Designing a nanobody against a Streptomyces TUDOR domain protein

The site posed a mixed chemical problem: glycine-rich strands with little side chain to grip, and exposed tryptophan, valine and methionine set among arginines and aspartates. A binder had to cover the greasy part while accommodating the charges. The target was the hypervirulence associated protein TUDOR domain-containing protein from Streptomyces.

Target sequence: MSDSTDLRPGDLVEGVAAGSTHGTVLRRRLDREPWSGGTTSDGRERTVVSDGRGVDMLYTDTIKIIERAQ

Starting nanobody (VHH): EVQLVESGGGLVKPGGSLRLSCAASGRTSGIYAMAWFRQAPGKEREFVSAIDDDGNTGYADSVKGRFTISRDNAKNSLYLQMNSLRAEDTAVYYCAALYRDPDDPSGRLTEYWGQGTLVTVSS

Predicted starting complex, target first:
Amino acid sequence: MSDSTDLRPGDLVEGVAAGSTHGTVLRRRLDREPWSGGTTSDGRERTVVSDGRGVDMLYTDTIKIIERAQ
Amino acid sequence: EVQLVESGGGLVKPGGSLRLSCAASGRTSGIYAMAWFRQAPGKEREFVSAIDDDGNTGYADSVKGRFTISRDNAKNSLYLQMNSLRAEDTAVYYCAALYRDPDDPSGRLTEYWGQGTLVTVSS
Repeated sequence: MSDSTDLRPGDLVEGVAAGSTHGTVLRRRLDREPWSGGTTSDGRERTVVSDGRGVDMLYTDTIKIIERAQ
Repeated sequence: EVQLVESGGGLVKPGGSLRLSCAASGRTSGIYAMAWFRQAPGKEREFVSAIDDDGNTGYADSVKGRFTISRDNAKNSLYLQMNSLRAEDTAVYYCAALYRDPDDPSGRLTEYWGQGTLVTVSS
């Protein structure tokens, strides 16, 4: 539940893209600290992540750390 | 492209208020969300607040209850109302926008940043 609030540069994360009708799952290696994308009207929090080539908005409660930065 | 210009920074005493503005221009129809960040001297840039096209908002814990983000879509402008200011709020405040290119099948977002506006909270 709280793993998504401790994301660090270098973490490899997985999460569901916000607004996806197909539940698209993304994997990204973060290049910097993520930031809040706000909470939707139905209470779902979102997190904005960057891998240095682009940015994705993920549902916060779906974020898993696949590999922790060293 | 998207251009962002911040304004409204200045010197204010603790407990005071300021309202920051960010004017967006260019391909503004592609903007998916907008945000404020800040960077104090000697510190890394940190998230302050964000708002998306649907009006959903997010705030850093350090500013909740004191800062209010808002957006005027007709004017392509983003605002940050800062109340009960403290010395630790002193920073350069940056406006950011997340842009979604409708021609990009990946659905990835691009960040655009303004040049910043300085807020100094001091006696």

All structures and effects here came from a structure prediction model and may not reflect real binding. Numbering is sequential along each chain, with no antibody scheme. Each design was made from, and compared with, the best so far, called the template.

1. Asn56Ser, Gly58Asp and Arg108Tyr came together. In CDR2, Asn56 had touched target Thr39, Thr40 and Ser41, and Gly58 had grazed target Ser36 and Gly38; in CDR3, Arg108 had formed salt bridges with target Asp51 and Asp56. The changes were predicted to be detrimental to binding. No reliable pose emerged, possibly because tyrosine could not replace those bridges.

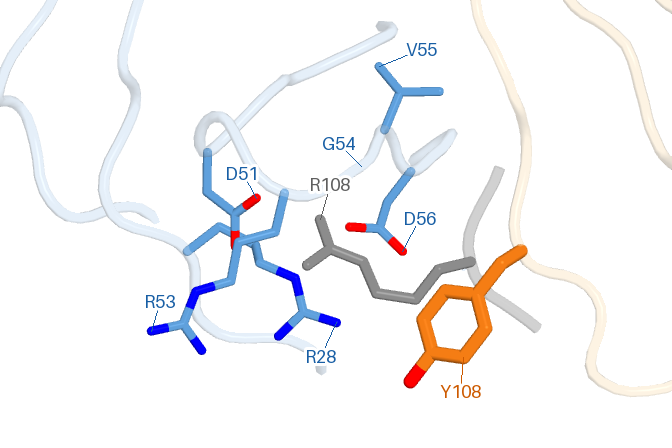
Arg108Tyr near target Arg28, Asp51 and Asp56, with the old side chain gray, the new orange and target residues blue. Throughout, dashed lines are the polar contacts of just the one model drawn; the discussion ignores those that don't recur across predictions.

2. Tyr32Lys, in CDR1, replaced a ring resting on target Met57, and came with Asn56Ser and Gly58Asn. This binder was a comparable predicted hit to the template, which was retained. Lys32 and Ser56 made no steady contact, while Asn58 met target Gly38, perhaps compensating.

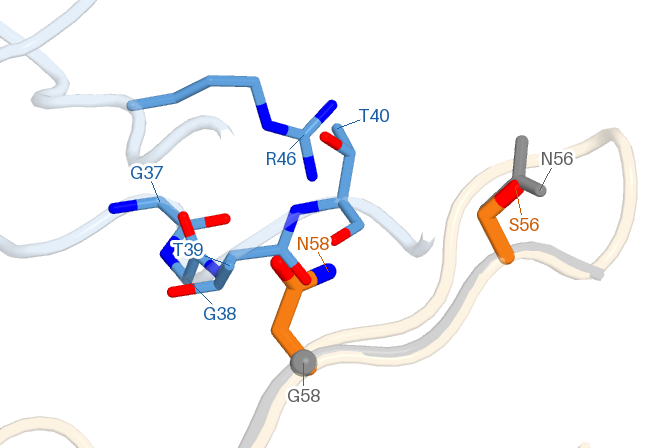
Asn56Ser and Gly58Asn near target Gly38, Thr39 and Thr40, with the old binder overlaid on the new pose.

3. Asn56Ser and Arg108Tyr replaced the side chains bonded to target Ser41 and the aspartate pair, leaving Gly58 alone. With these changes, binding would probably be compromised. The binder could not be placed with confidence. Since design 2 had tolerated Ser56, suspicion fell on Tyr108.

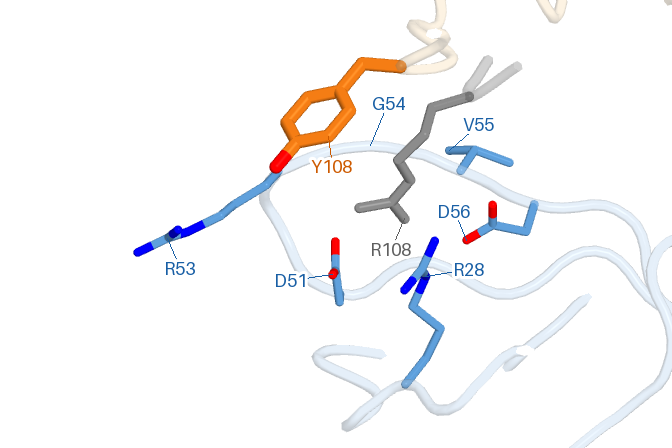
Arg108Tyr overlaid on the template's pose, near target Arg28, Asp51 and Asp56.

4. Asp101Asn, Arg108Gln and Leu109Met all lay in CDR3. Asp101 had no steady contact, Arg108 made its bridges close to the like charge of target Arg28, and Leu109 paired backbones with target Val55. The set was predicted to benefit binding and became the template. Gln108 hydrogen-bonded to both target aspartates, Met109 kept the backbone bond and also touched target Asp56, and Asn101 stayed free. Relief of charge repulsion was a plausible reason, though no change was isolated.

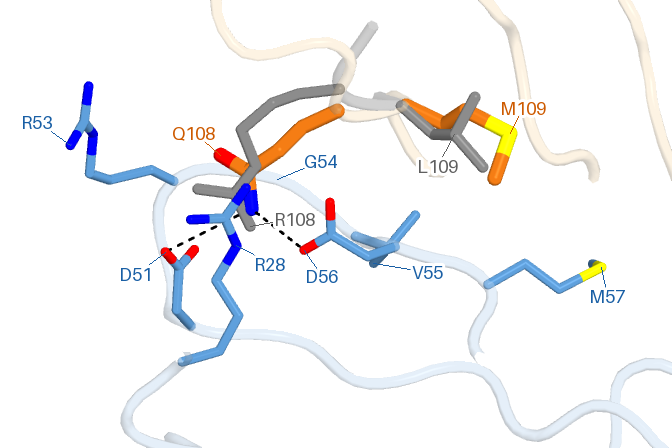
Arg108Gln and Leu109Met near target Arg28, Asp51, Val55 and Asp56.

5. Tyr32His altered the ring on target Met57, and Gln108Asn shortened the side chain bonded to target Asp51 and Asp56. The result was a far weaker predicted hit than the template. It had no dependable pose, perhaps because asparagine fell short of the aspartates.

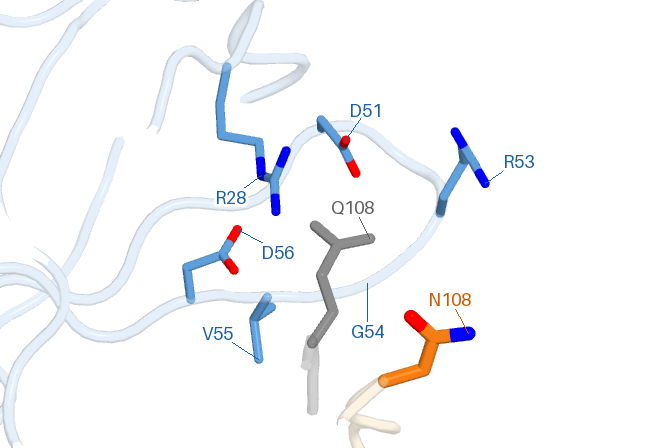
Gln108Asn overlaid on the template's pose, near target Arg28, Asp51 and Asp56.

6. Thr57Ala changed a CDR2 residue whose backbone bonded to that of target Thr39. Binding would probably suffer. The pose shifted: Ala57 only brushed target Thr40, Ser41 and Arg46, Asn56 lost its packing, and framework Phe47 slid from target Trp35 to Gly37. Alanine can make the same backbone bond, so the branched threonine may have served to keep this segment extended.

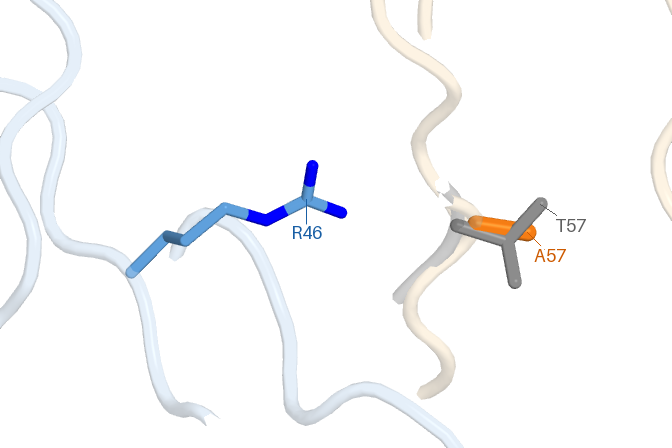
Thr57Ala near target Arg46, with the old binder overlaid on the new pose.

7. Tyr32Glu removed the ring on target Met57, while Glu111Trp replaced a CDR3 residue that paired with target Arg32, hydrogen-bonded to Trp35 and leaned on Val55. Together they were predicted to be severely detrimental. No trustworthy pose remained. Losing the carboxylate's bonds was a likely cause, but Glu32 could have contributed.

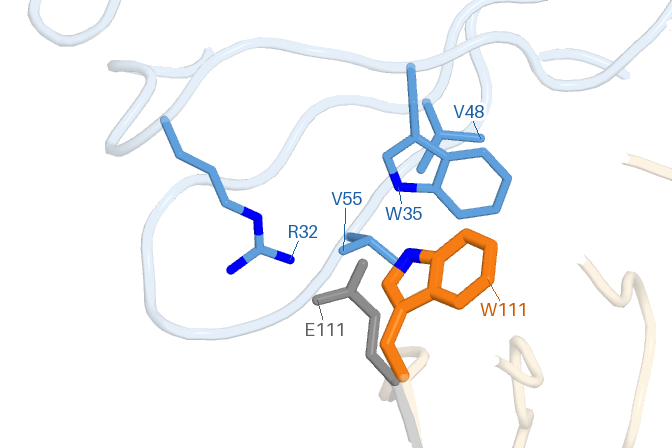
Glu111Trp overlaid on the template's pose, near target Arg32, Trp35 and Val55.

8. Met109Trp enlarged the residue lying against target Val55 and Asp56. This binder was modelled as a much weaker hit, with no settled pose. The rigid indole was probably too bulky to let the two backbones pair.

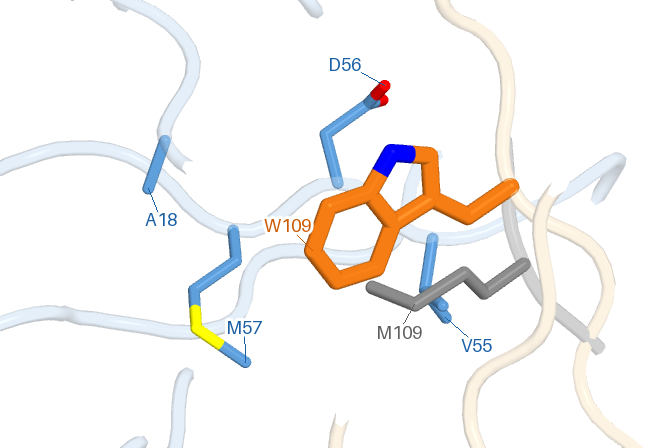
Met109Trp near target Ala18, Val55, Asp56 and Met57.

9. Gln108Asn came alone, taking one methylene from a side chain that lay against target Arg28 and Gly54 and bonded to the aspartate pair. Binding would probably be badly compromised. No confident placement was found. With the amide unchanged, reach seemed the issue, and this change could by itself account for design 5.

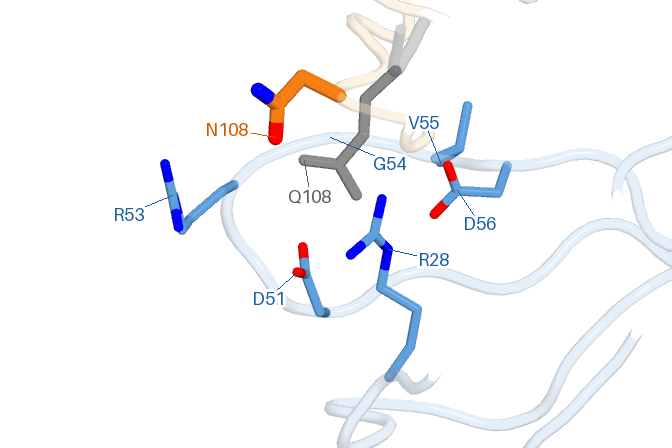
Gln108Asn on the template's pose, beside target Asp51, Gly54 and Asp56.

10. Asn56Ser, Gln108Tyr and Met109Leu changed residues facing target Thr39 and Thr40, the aspartate pair, and Val55, respectively. The combination was predicted to be strongly detrimental and gave no reliable pose. Ser56 and Leu109 had both been tolerated before, so the ring at 108 was again the likeliest cause.

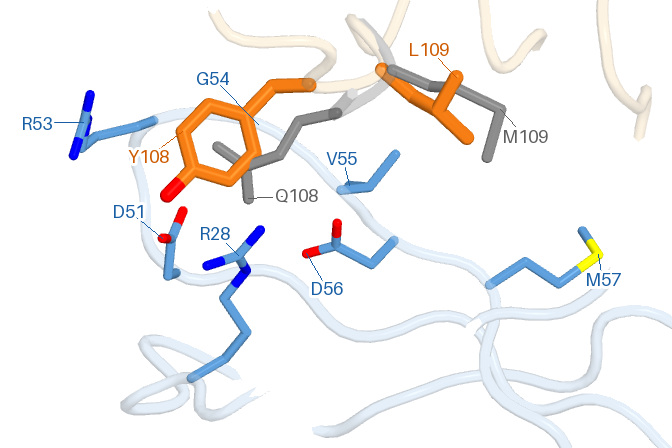
Gln108Tyr and Met109Leu overlaid on the template's pose, near target Asp51, Val55 and Asp56.

11. Ala50Leu enlarged a CDR2 residue touching target Trp35, while Gln108Phe and Met109Val altered the contacts with target Asp51, Val55 and Asp56. This was a far weaker predicted hit, and its position was uncertain. Phenylalanine could not supply glutamine's hydrogen bonds, although crowding at 50 or branching at 109 might also have hurt.

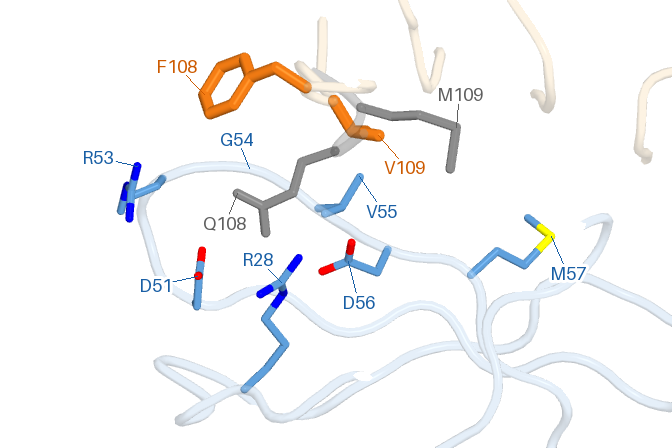
Gln108Phe and Met109Val overlaid on the template's pose, near target Asp51, Val55 and Asp56.

12. Leu98Val shortened a CDR3 side chain nestled against target Trp35 and Val48. Binding would probably be greatly impaired. No dependable pose survived, suggesting that valine, though also hydrophobic, could not fill the same space.

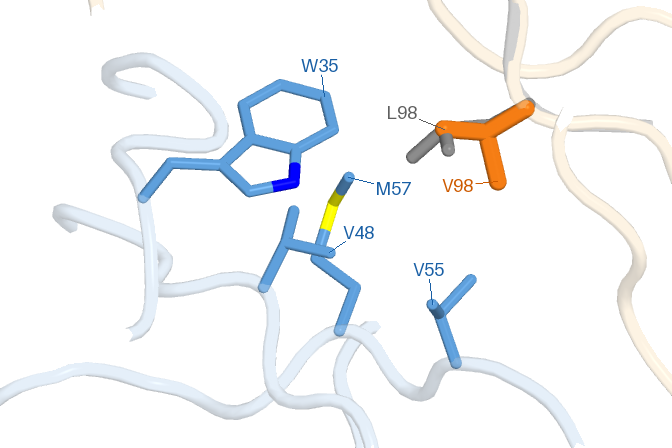
Leu98Val overlaid on the template's pose, near target Trp35 and Val48.

13. Ala33Tyr changed a CDR1 residue with no steady contact, and Met109Leu restored the original residue beside target Val55 and Asp56. The pair was predicted to be beneficial and became the template. Tyr33 lay against target Trp35, Gly37 and Met57 and hydrogen-bonded to the Gly37 backbone, while Leu109 kept its backbone bond. Binder Phe47 moved from target Trp35 to Gly37 and Gly38, and binder Tyr32 and Ala35 lost their packing. The new ring probably helped by covering the flat glycine stretch, though it was not tested alone.

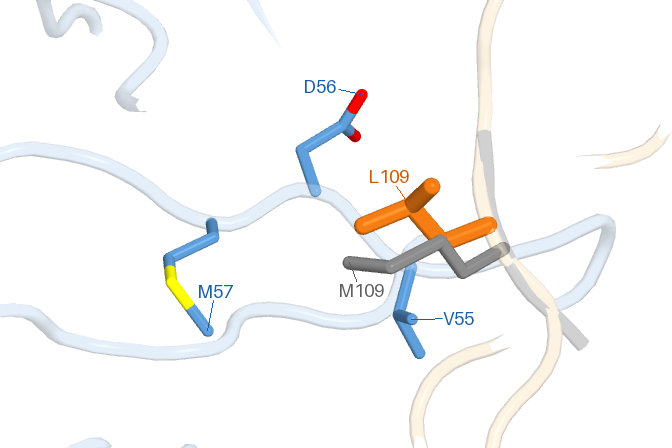
Met109Leu near target Val55, Asp56 and Met57.

14. Asn56Asp put a charge on a residue that by now hydrogen-bonded only to target Ser41. This binder was a stronger predicted hit and became the template. Binder Asp56 sat against that serine and bonded to both its backbone and side chain. Binder Asp52 regained a salt bridge with target Arg46 and Tyr32 returned to target Met57, while framework Phe37 left target Ser36. The carboxylate may have anchored CDR2 by accepting hydrogen bonds better.

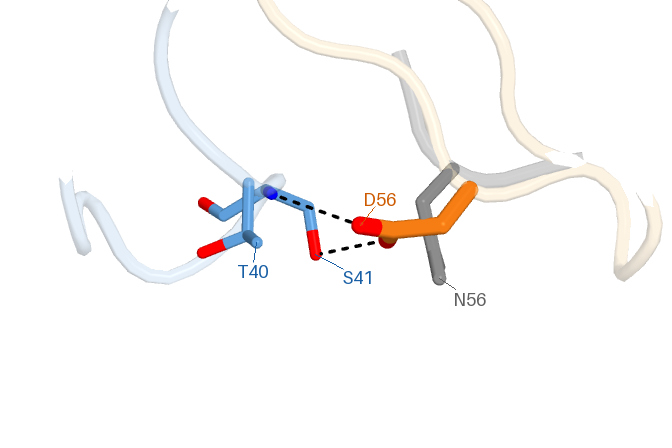
Asn56Asp near target Thr40 and Ser41.

15. Tyr33Ile removed the ring on target Trp35, Gly37 and Met57, and Asp56Ser removed the carboxylate on target Ser41. Binding would probably be severely compromised. The binder found no convincing pose, plausibly because two anchors went at once; their shares could not be separated.

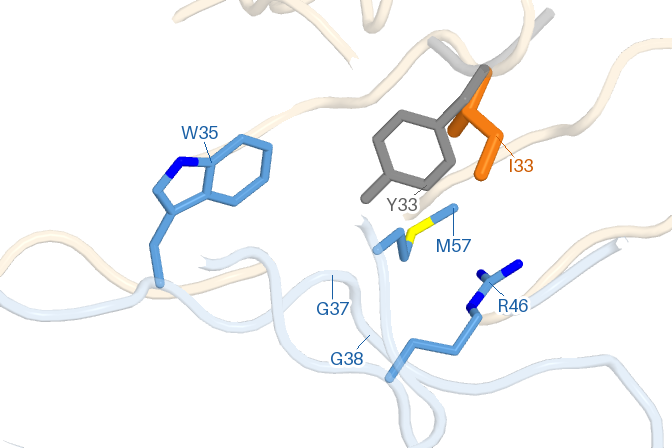
Tyr33Ile overlaid on the template's pose, near target Trp35, Gly37 and Met57.

16. Leu98Phe enlarged the side chain now resting on target Trp35 and Met57. It was predicted to be highly detrimental to binding. Phe98 touched target Val55 instead, and binder Glu111 lost its hydrogen bond to target Trp35. Taken with the valine result, this suggested a space fitted to leucine's size and shape.

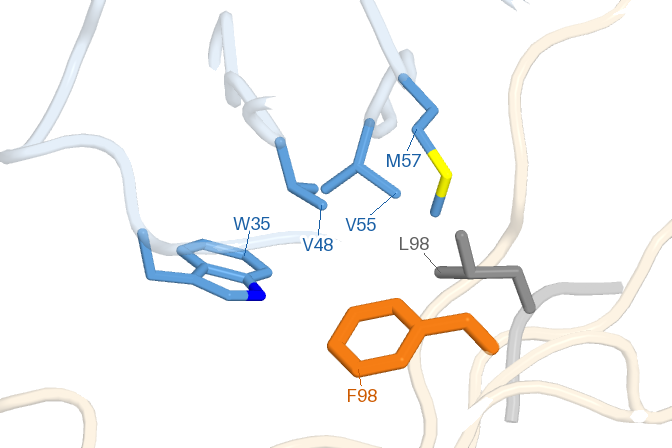
Leu98Phe near target Trp35, Val48, Val55 and Met57.

Design 14 was the best overall, carrying Ala33Tyr, Asn56Asp, Asp101Asn and Arg108Gln. It was predicted to be far better than the start, although its interface was modelled with only moderate confidence.

Final sequence: EVQLVESGGGLVKPGGSLRLSCAASGRTSGIYYMAWFRQAPGKEREFVSAIDDDGDTGYADSVKGRFTISRDNAKNSLYLQMNSLRAEDTAVYYCAALYRNPDDPSGQLTEYWGQGTLVTVSS

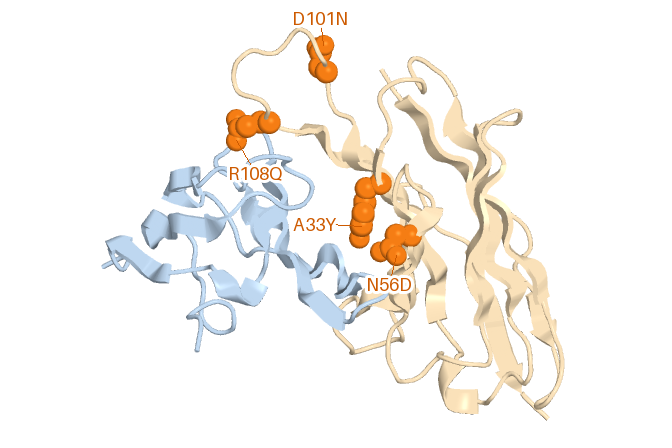
The whole final complex, with the target pale blue, the binder pale orange and side chains differing from the start as orange spheres.

The predictions favored a binder that surrounded target Trp35 and Met57 with closely fitted nonpolar groups: Tyr33 and Leu98, supported by Tyr32 and framework Phe37 and Trp113, with Phe47 over the neighboring glycines. Around these they favored Glu111 against target Arg32, Asp52 against target Arg46, and aspartate at binder position 56 against target Ser41. Position 108 did best with glutamine, neutral and long enough to reach both target aspartates. Backbone pairing was best served by threonine at 57, which ended up bonded to target Ser41, and by leucine or methionine at 109. The predictions argued against alanine at 57, valine or phenylalanine at 98, asparagine at 108 and tryptophan at 109. They also disfavored rings at 108 and 111 and isoleucine at 33, though those were seen only alongside other changes.